# Paired replacements in a minibinder against a phage tail assembly protein

The starting design is a 67-residue helical minibinder with no reliably predicted placement on its target, a phage tail assembly protein from Enterobacterales. Everything said here about structure and binding comes from computation rather than measurement.

Target sequence: MDMLEKTKVITLSKLLEDKTQKTAWEQIELREPVLLEVEQFYDKEAKASPLAAMRLLVSLVSGVPESVLGRMAFTDYQECEEYLLGFLTRKK

Starting binder sequence: PSEHTRNAYRMYETSGRRLKAAIDEAIANGTLGDRAVRAKIASHAFFHEMLERFVKRLIAEDLAAQQ

This is the structural model for those sequences.
Amino acid sequence: MDMLEKTKVITLSKLLEDKTQKTAWEQIELREPVLLEVEQFYDKEAKASPLAAMRLLVSLVSGVPESVLGRMAFTDYQECEEYLLGFLTRKK
Amino acid sequence: PSEHTRNAYRMYETSGRRLKAAIDEAIANGTLGDRAVRAKIASHAFFHEMLERFVKRLIAEDLAAQQ
Repeated sequence: MDMLEKTKVITLSKLLEDKTQKTAWEQIELREPVLLEVEQFYDKEAKASPLAAMRLLVSLVSGVPESVLGRMAFTDYQECEEYLLGFLTRKK
Repeated sequence: PSEHTRNAYRMYETSGRRLKAAIDEAIANGTLGDRAVRAKIASHAFFHEMLERFVKRLIAEDLAAQQ
């Protein structure tokens, strides 16, 4: 079944905080990446690593800073990755 | 298998080649003990393993759709 929604809300199992901005997230919203963002993902993968690239992509499509995403529960990250992989593996 | 599953499988194959290449390079350069190198290899291994699970799920969905 094709489950590619234009946006997806991920409910976090662990609260994310950015104490500098006094912001907290109980959920994050992901959207379909645009071409430039996919290009940034592949460039980052080539220059750094696949996990760093995926963290960048999540940051680009959610607006959550990369450093904050570094504290994400790994199972929450896997849910984000699964959604975004759906776009990266589609032909169109 | 669906086109989506085939594309995911190709991505899985590519990630496996990259993992092997990273390991082979570290062995050839004698850098396997370097923490940064080990972290990069772990990132490749983790991504490869996540793609494997993703592909297996897609295959299961393809089979369920045939019922």

Each round makes replacements in the incumbent, the best binder so far, and is judged against it.

## Round 1: N7S and F47S

Serine replaces binder Asn7 in helix 1 and Phe47 in helix 2, neither of which has assignable contacts. Computed binding goes down, and the starting design stays. The variant cannot be placed either, so contacts offer no explanation.

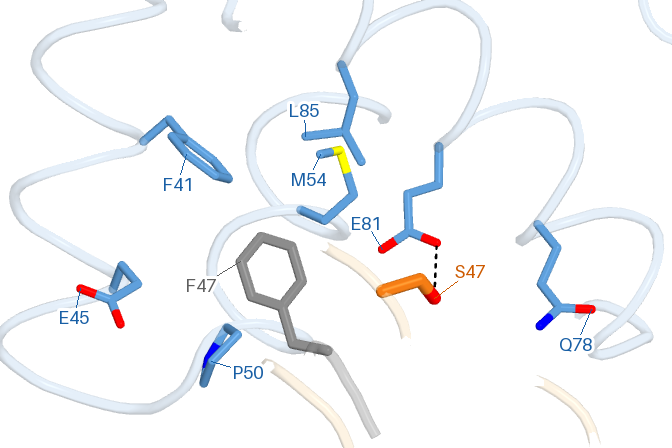
F47S, with the old side chain in gray, the new in orange, and target residues including Phe41, Pro50 and Leu85 in blue. These views use one predicted model apiece and draw its polar contacts as dashes; the text counts only contacts that most of the models share.

## Round 2: S43M and L51F

Binder Ser43 and Leu51, whose partners are still undefined, both receive larger side chains. By the model, the variant is less likely to bind, and it is dropped. Its position remains uncertain, as does the cause.

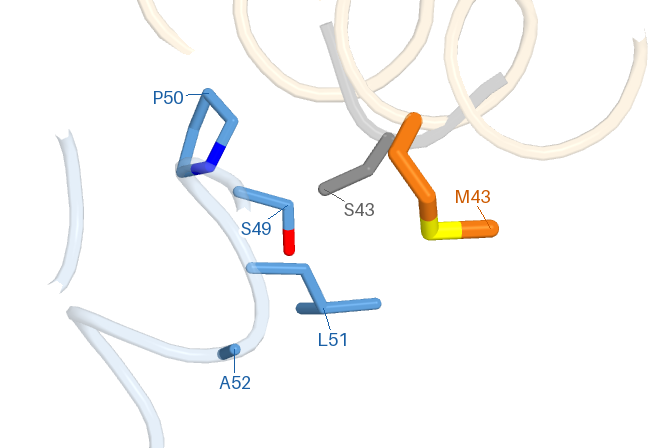
S43M with target Ser49, Pro50, Leu51 and Ala52.

## Round 3: H44E and R57N

In helix 2 of the unplaced binder, His44 becomes glutamate and Arg57 becomes asparagine. The pair is predicted to diminish binding and is not kept. No dependable contacts emerge, though a more negative helix may suit the target's acidic residues poorly.

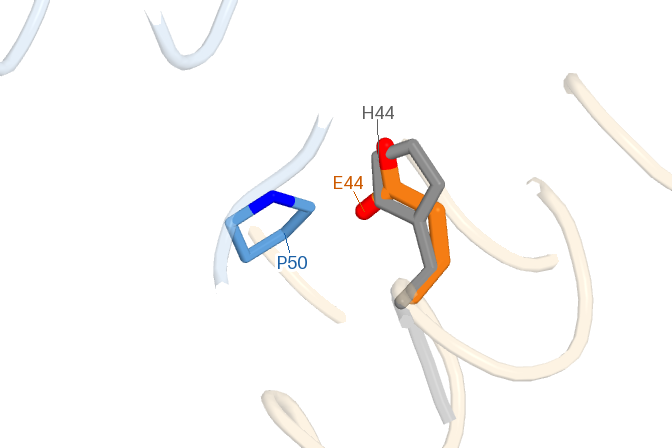
H44E with target Pro50.

## Round 4: F46L and R57K

Binder Phe46 becomes leucine and Arg57 becomes lysine, again with no known contacts beforehand. Computed binding goes up, making this variant the incumbent.

The binder now has a defined pose, with its Leu46 against target Leu51 and its Lys57 forming a salt bridge to target Glu82. A compact hydrophobic contact and a charge pair plausibly help seat helix 2, but their contributions cannot be separated.

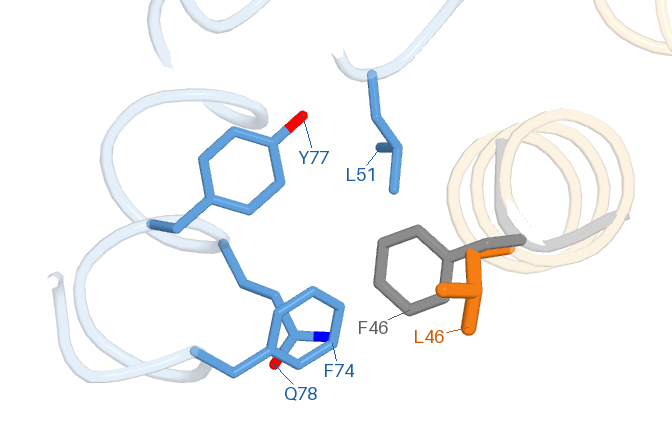
F46L with target Leu51, Phe74, Tyr77 and Gln78.

## Round 5: A8L and F54H

Leucine replaces binder Ala8, which rests on target Thr89, and histidine replaces Phe54, which lies across target Glu82, Leu85 and Thr89. The model finds the variant far less likely to bind, so the incumbent stands. The defined pose disappears, perhaps through crowding at position 8, a smaller and more polar ring at 54, or both.

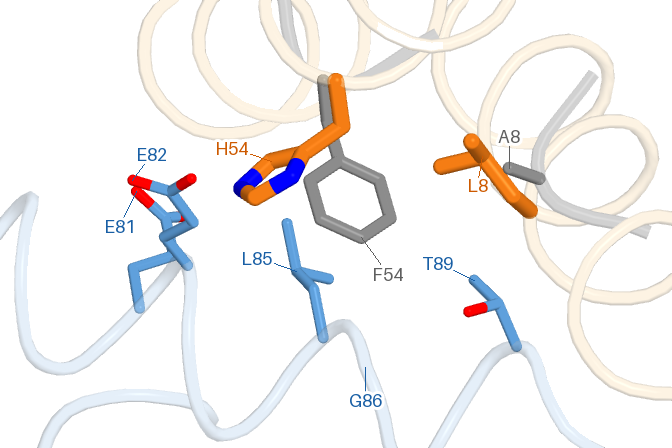
F54H and A8L, laid onto the incumbent's pose, with target Glu82, Leu85 and Thr89.

## Round 6: S43A and K57M

Binder Ser43, which hydrogen-bonds to target Ser49 and the backbone of target Leu51, becomes alanine. Lys57, the partner of target Glu82, becomes methionine. Computed binding falls sharply, and neither replacement is kept. The variant has no reliable placement, possibly because these nonpolar side chains supply neither the hydrogen bonds nor the salt bridge.

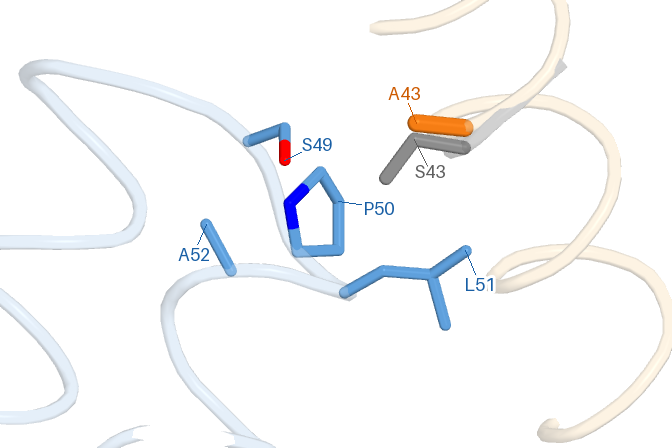
S43A with the target stretch from Ser49 to Ala52.

## Round 7: H4W and L46Y

Tryptophan replaces binder His4, which hydrogen-bonds to target Thr89 and touches Arg90, while tyrosine replaces Leu46, which meets target Leu51. Together they are predicted to diminish binding greatly and are discarded. The pose becomes uncertain, and either bulky ring may be hard to accommodate.

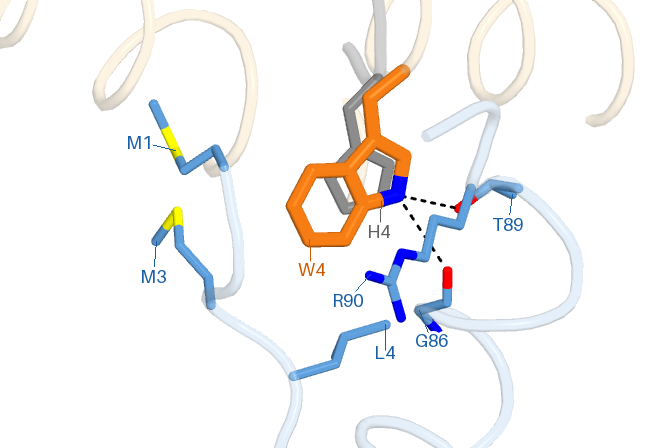
H4W with target Met1, Gly86, Thr89 and Arg90.

## Round 8: T14R and R18K

Binder Thr14, which has no consistent partner, becomes arginine, and Arg18, salt-bridged to target Glu45, becomes lysine. This variant is more likely to bind, by the model, and takes over as incumbent.

Arg14 now makes the bridge to Glu45, which Lys18 only grazes, and binder Met11 loses contact with target Leu88. The charge pair may have better geometry when made from one helical turn earlier.

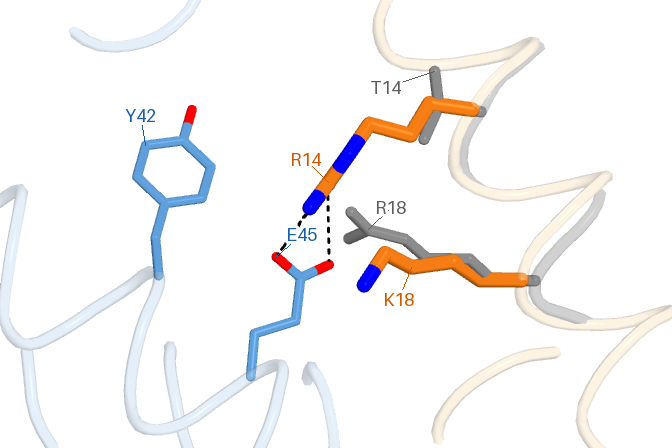
T14R and R18K with target Tyr42 and Glu45.

## Round 9: H4L and N7W

Binder His4 becomes leucine and Asn7 becomes tryptophan. Both original residues hydrogen-bond to target Thr89, Asn7 through its backbone. Computed binding drops steeply, leaving the incumbent in place. The variant cannot be positioned with confidence, which suggests that this end of the target helix prefers polar partners to hydrophobic ones.

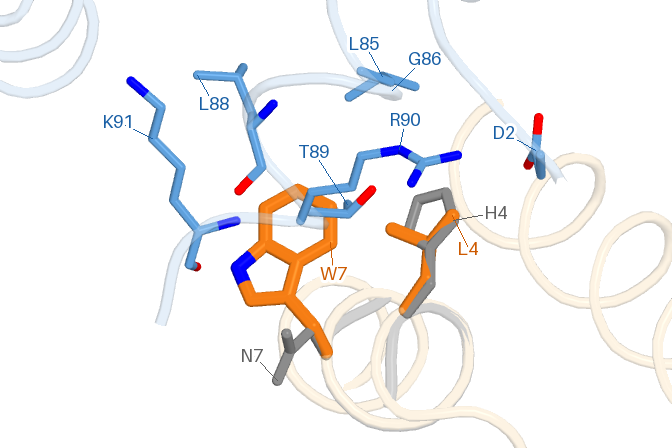
N7W and H4L, laid onto the incumbent's pose, with target Thr89, Arg90 and Lys91.

## Round 10: M50S and K56R

Serine replaces binder Met50, which lies against target Glu81, Glu82 and Leu85, and arginine replaces Lys56, which makes no lasting contact. The pair is predicted to boost binding greatly, and both are carried forward.

Ser50 hydrogen-bonds to target Glu81, while Arg56 remains unengaged. Binder Met11 picks up target Tyr42 and Leu88, and binder Phe54 reaches target Gly86. A small polar residue at 50 may let both helices settle more snugly, although no variant isolates its effect.

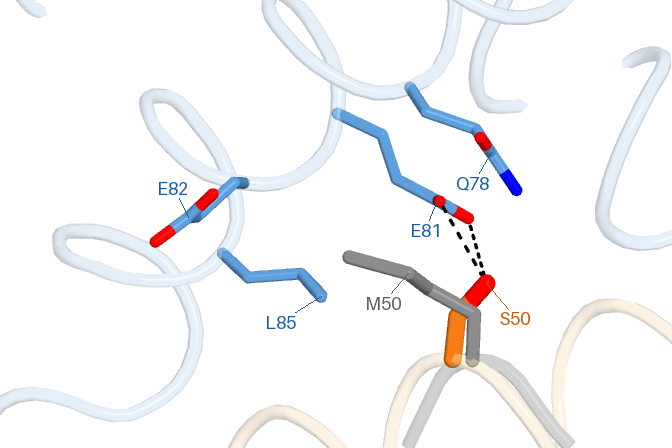
M50S with target Gln78, Glu81, Glu82 and Leu85.

## Round 11: E3Q and F54W

Binder Glu3, salt-bridged to target Lys91, becomes glutamine. Phe54, which covers target Glu82, Leu85, Gly86 and Thr89, becomes tryptophan. Computed binding is essentially unchanged, and the incumbent is retained.

Trp54 covers much the same surface and hydrogen-bonds to Thr89, but Gln3 has no regular partner and binder Lys57 loses its packing against Glu82. Either both replacements are tolerated or their effects cancel.

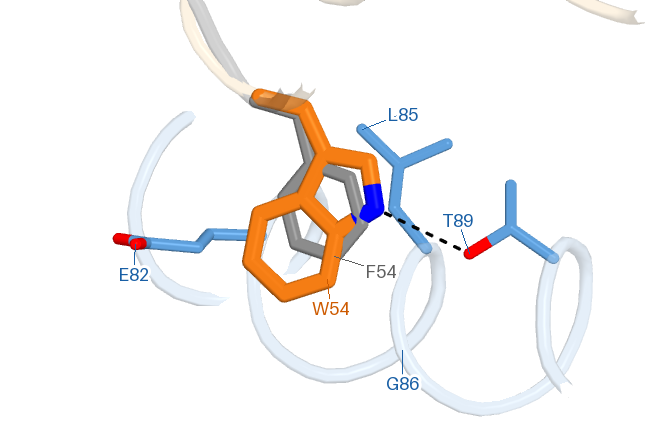
F54W with target Glu82, Leu85, Gly86 and Thr89.

## Round 12: R53H and F54I

Histidine replaces binder Arg53, which brushes target Gln78 and Glu81, and isoleucine replaces Phe54 on the patch around target Gly86. Binding is less likely, by the model, and the variant is set aside.

His53 only skims target Glu82, and Ile54 touches target Met1 and Leu85. Elsewhere the binder gains contacts with target Phe41 and Met1 but loses packing against Tyr42 and Glu82. A branched side chain may substitute poorly for the flat ring.

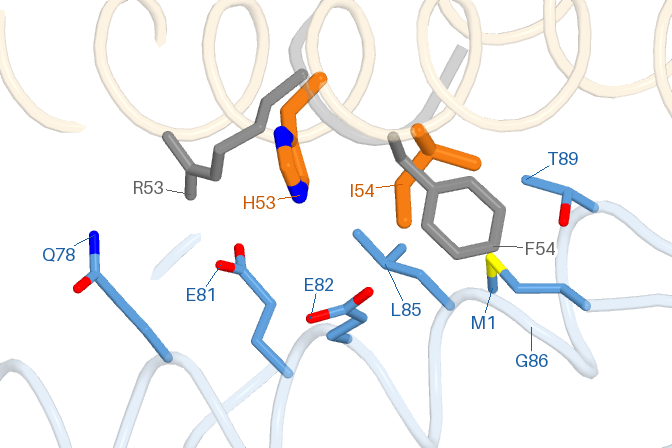
F54I and R53H with target Met1, Glu82, Leu85 and Gly86.

## Round 13: H4Q and R14N

Binder His4, in contact with target Thr89 and Arg90, becomes glutamine, and Arg14, paired with target Glu45, becomes asparagine. Predicted binding holds about level, so the incumbent stays.

Gln4 keeps the hydrogen bond to Thr89 and adds one to the backbone of target Gly86. Asn14 is disengaged, and binder Met11 leaves target Tyr42 and Leu88. The added bond may offset these losses, or the Glu45 bridge may matter only modestly.

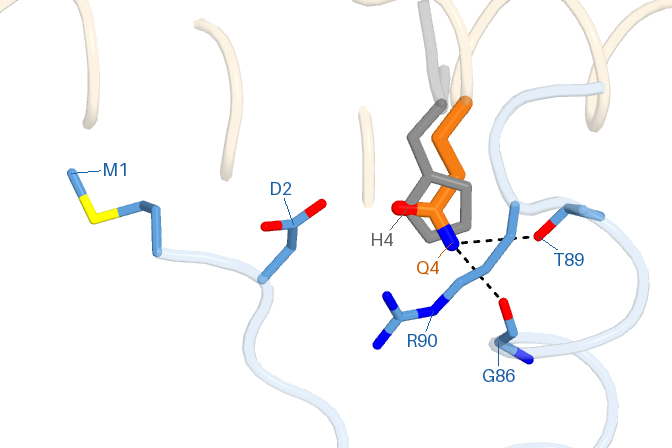
H4Q with target Gly86, Thr89 and Arg90.

## Round 14: N7Q and S50Q

Glutamine replaces both binder Asn7, now only lightly touching target Thr89, Arg90 and Lys91, and Ser50, which hydrogen-bonds to target Glu81. Computed binding goes down markedly, and the pair is rejected.

Gln7 meets target Lys91, while Gln50 lies against target Gln78 and Glu81 without the hydrogen bond. Binder Met11 loses target Tyr42 and Leu88. Those contacts are also absent from the round 8 design with Met50, suggesting that a long side chain here props the binder away.

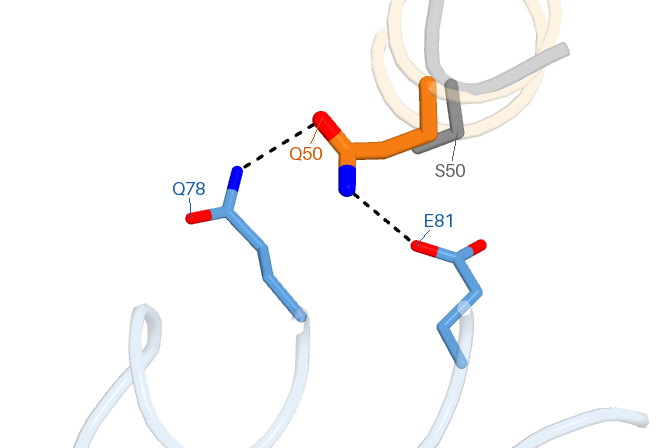
S50Q with target Gln78 and Glu81.

## Round 15: A8L and F54T

Binder Ala8, against target Thr89, becomes leucine, and Phe54, spanning target Glu82 to Thr89, becomes threonine. The replacements are predicted to diminish binding severely and are not adopted. No trustworthy pose remains. Because round 5 also couples A8L to a change at 54, crowding by leucine cannot be distinguished from loss of the phenyl ring.

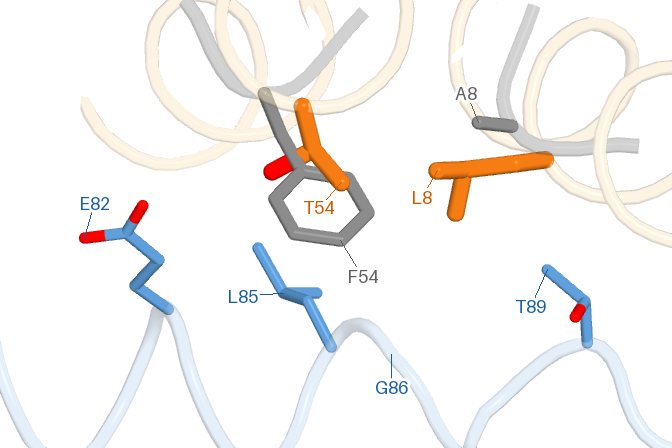
F54T and A8L with target Glu82, Leu85, Gly86 and Thr89.

## Round 16: H44F and F54L

Phenylalanine replaces binder His44, which sits on target Pro50, and leucine replaces Phe54 over target Glu82, Leu85, Gly86 and Thr89. By the model, this variant is much less likely to bind, and the incumbent remains.

Phe44 still meets Pro50, but Leu54 retains only Leu85 and Thr89. Binder Phe47 gains target Phe41, while Arg14 loses its bridge to target Glu45 and Lys57 its packing against Glu82. Reduced coverage at 54 is a plausible cause, though H44F may contribute.

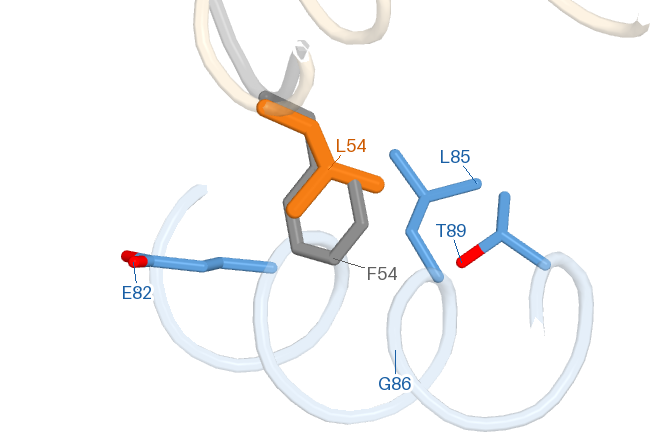
F54L with target Glu82, Leu85, Gly86 and Thr89.

## The final design: T14R, R18K, F46L, M50S, K56R and R57K

The best design is the round 10 variant, which also carries the replacements from rounds 4 and 8. Its computed binding is far above that of the start, and its interface is predicted with confidence.

Final binder sequence: PSEHTRNAYRMYERSGRKLKAAIDEAIANGTLGDRAVRAKIASHALFHESLERFVRKLIAEDLAAQQ

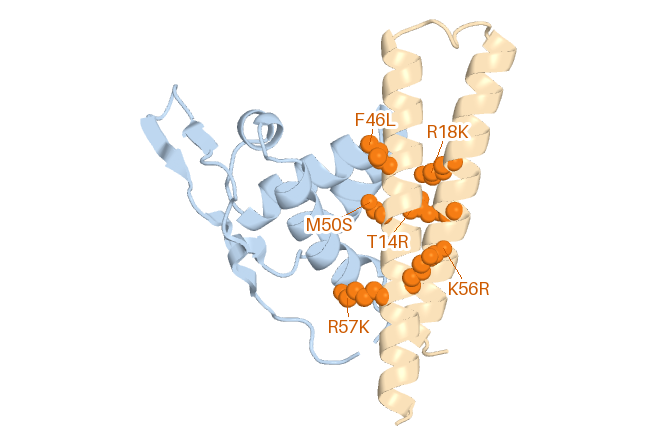
The final complex, with the target in pale blue, the binder in pale orange, and side chains that differ from the start as orange spheres.

## What the target wants from a binder

Because replacements come in pairs, preferences at single positions are inferences. On binder helix 2, the predictions favor a small polar residue at 50 facing target Glu81, and a broad aromatic ring at 54, phenylalanine or tryptophan, over target Leu85 and Gly86. They also favor serine at 43 to hydrogen-bond near target Ser49, leucine at 46 against target Leu51, and lysine at 57 opposite target Glu82. Binder His44, Phe47 and Leu51 complete the packing around target Pro50 and Leu85.

On helix 1, the predictions favor histidine or glutamine at 4 to hydrogen-bond with target Thr89, a small Ala8 beside it, and hydrophobic Met11 against target Tyr42 and Leu88. The salt bridges from binder Glu3 to target Lys91 and from binder Arg14 to target Glu45 appear more dispensable.

The changes to avoid, as modelled, are long side chains at 50, smaller or nonaromatic ones at 54, aromatic rings at 46, hydrophobic replacements at 4, 7, 43 or 57, and possibly added bulk at 8.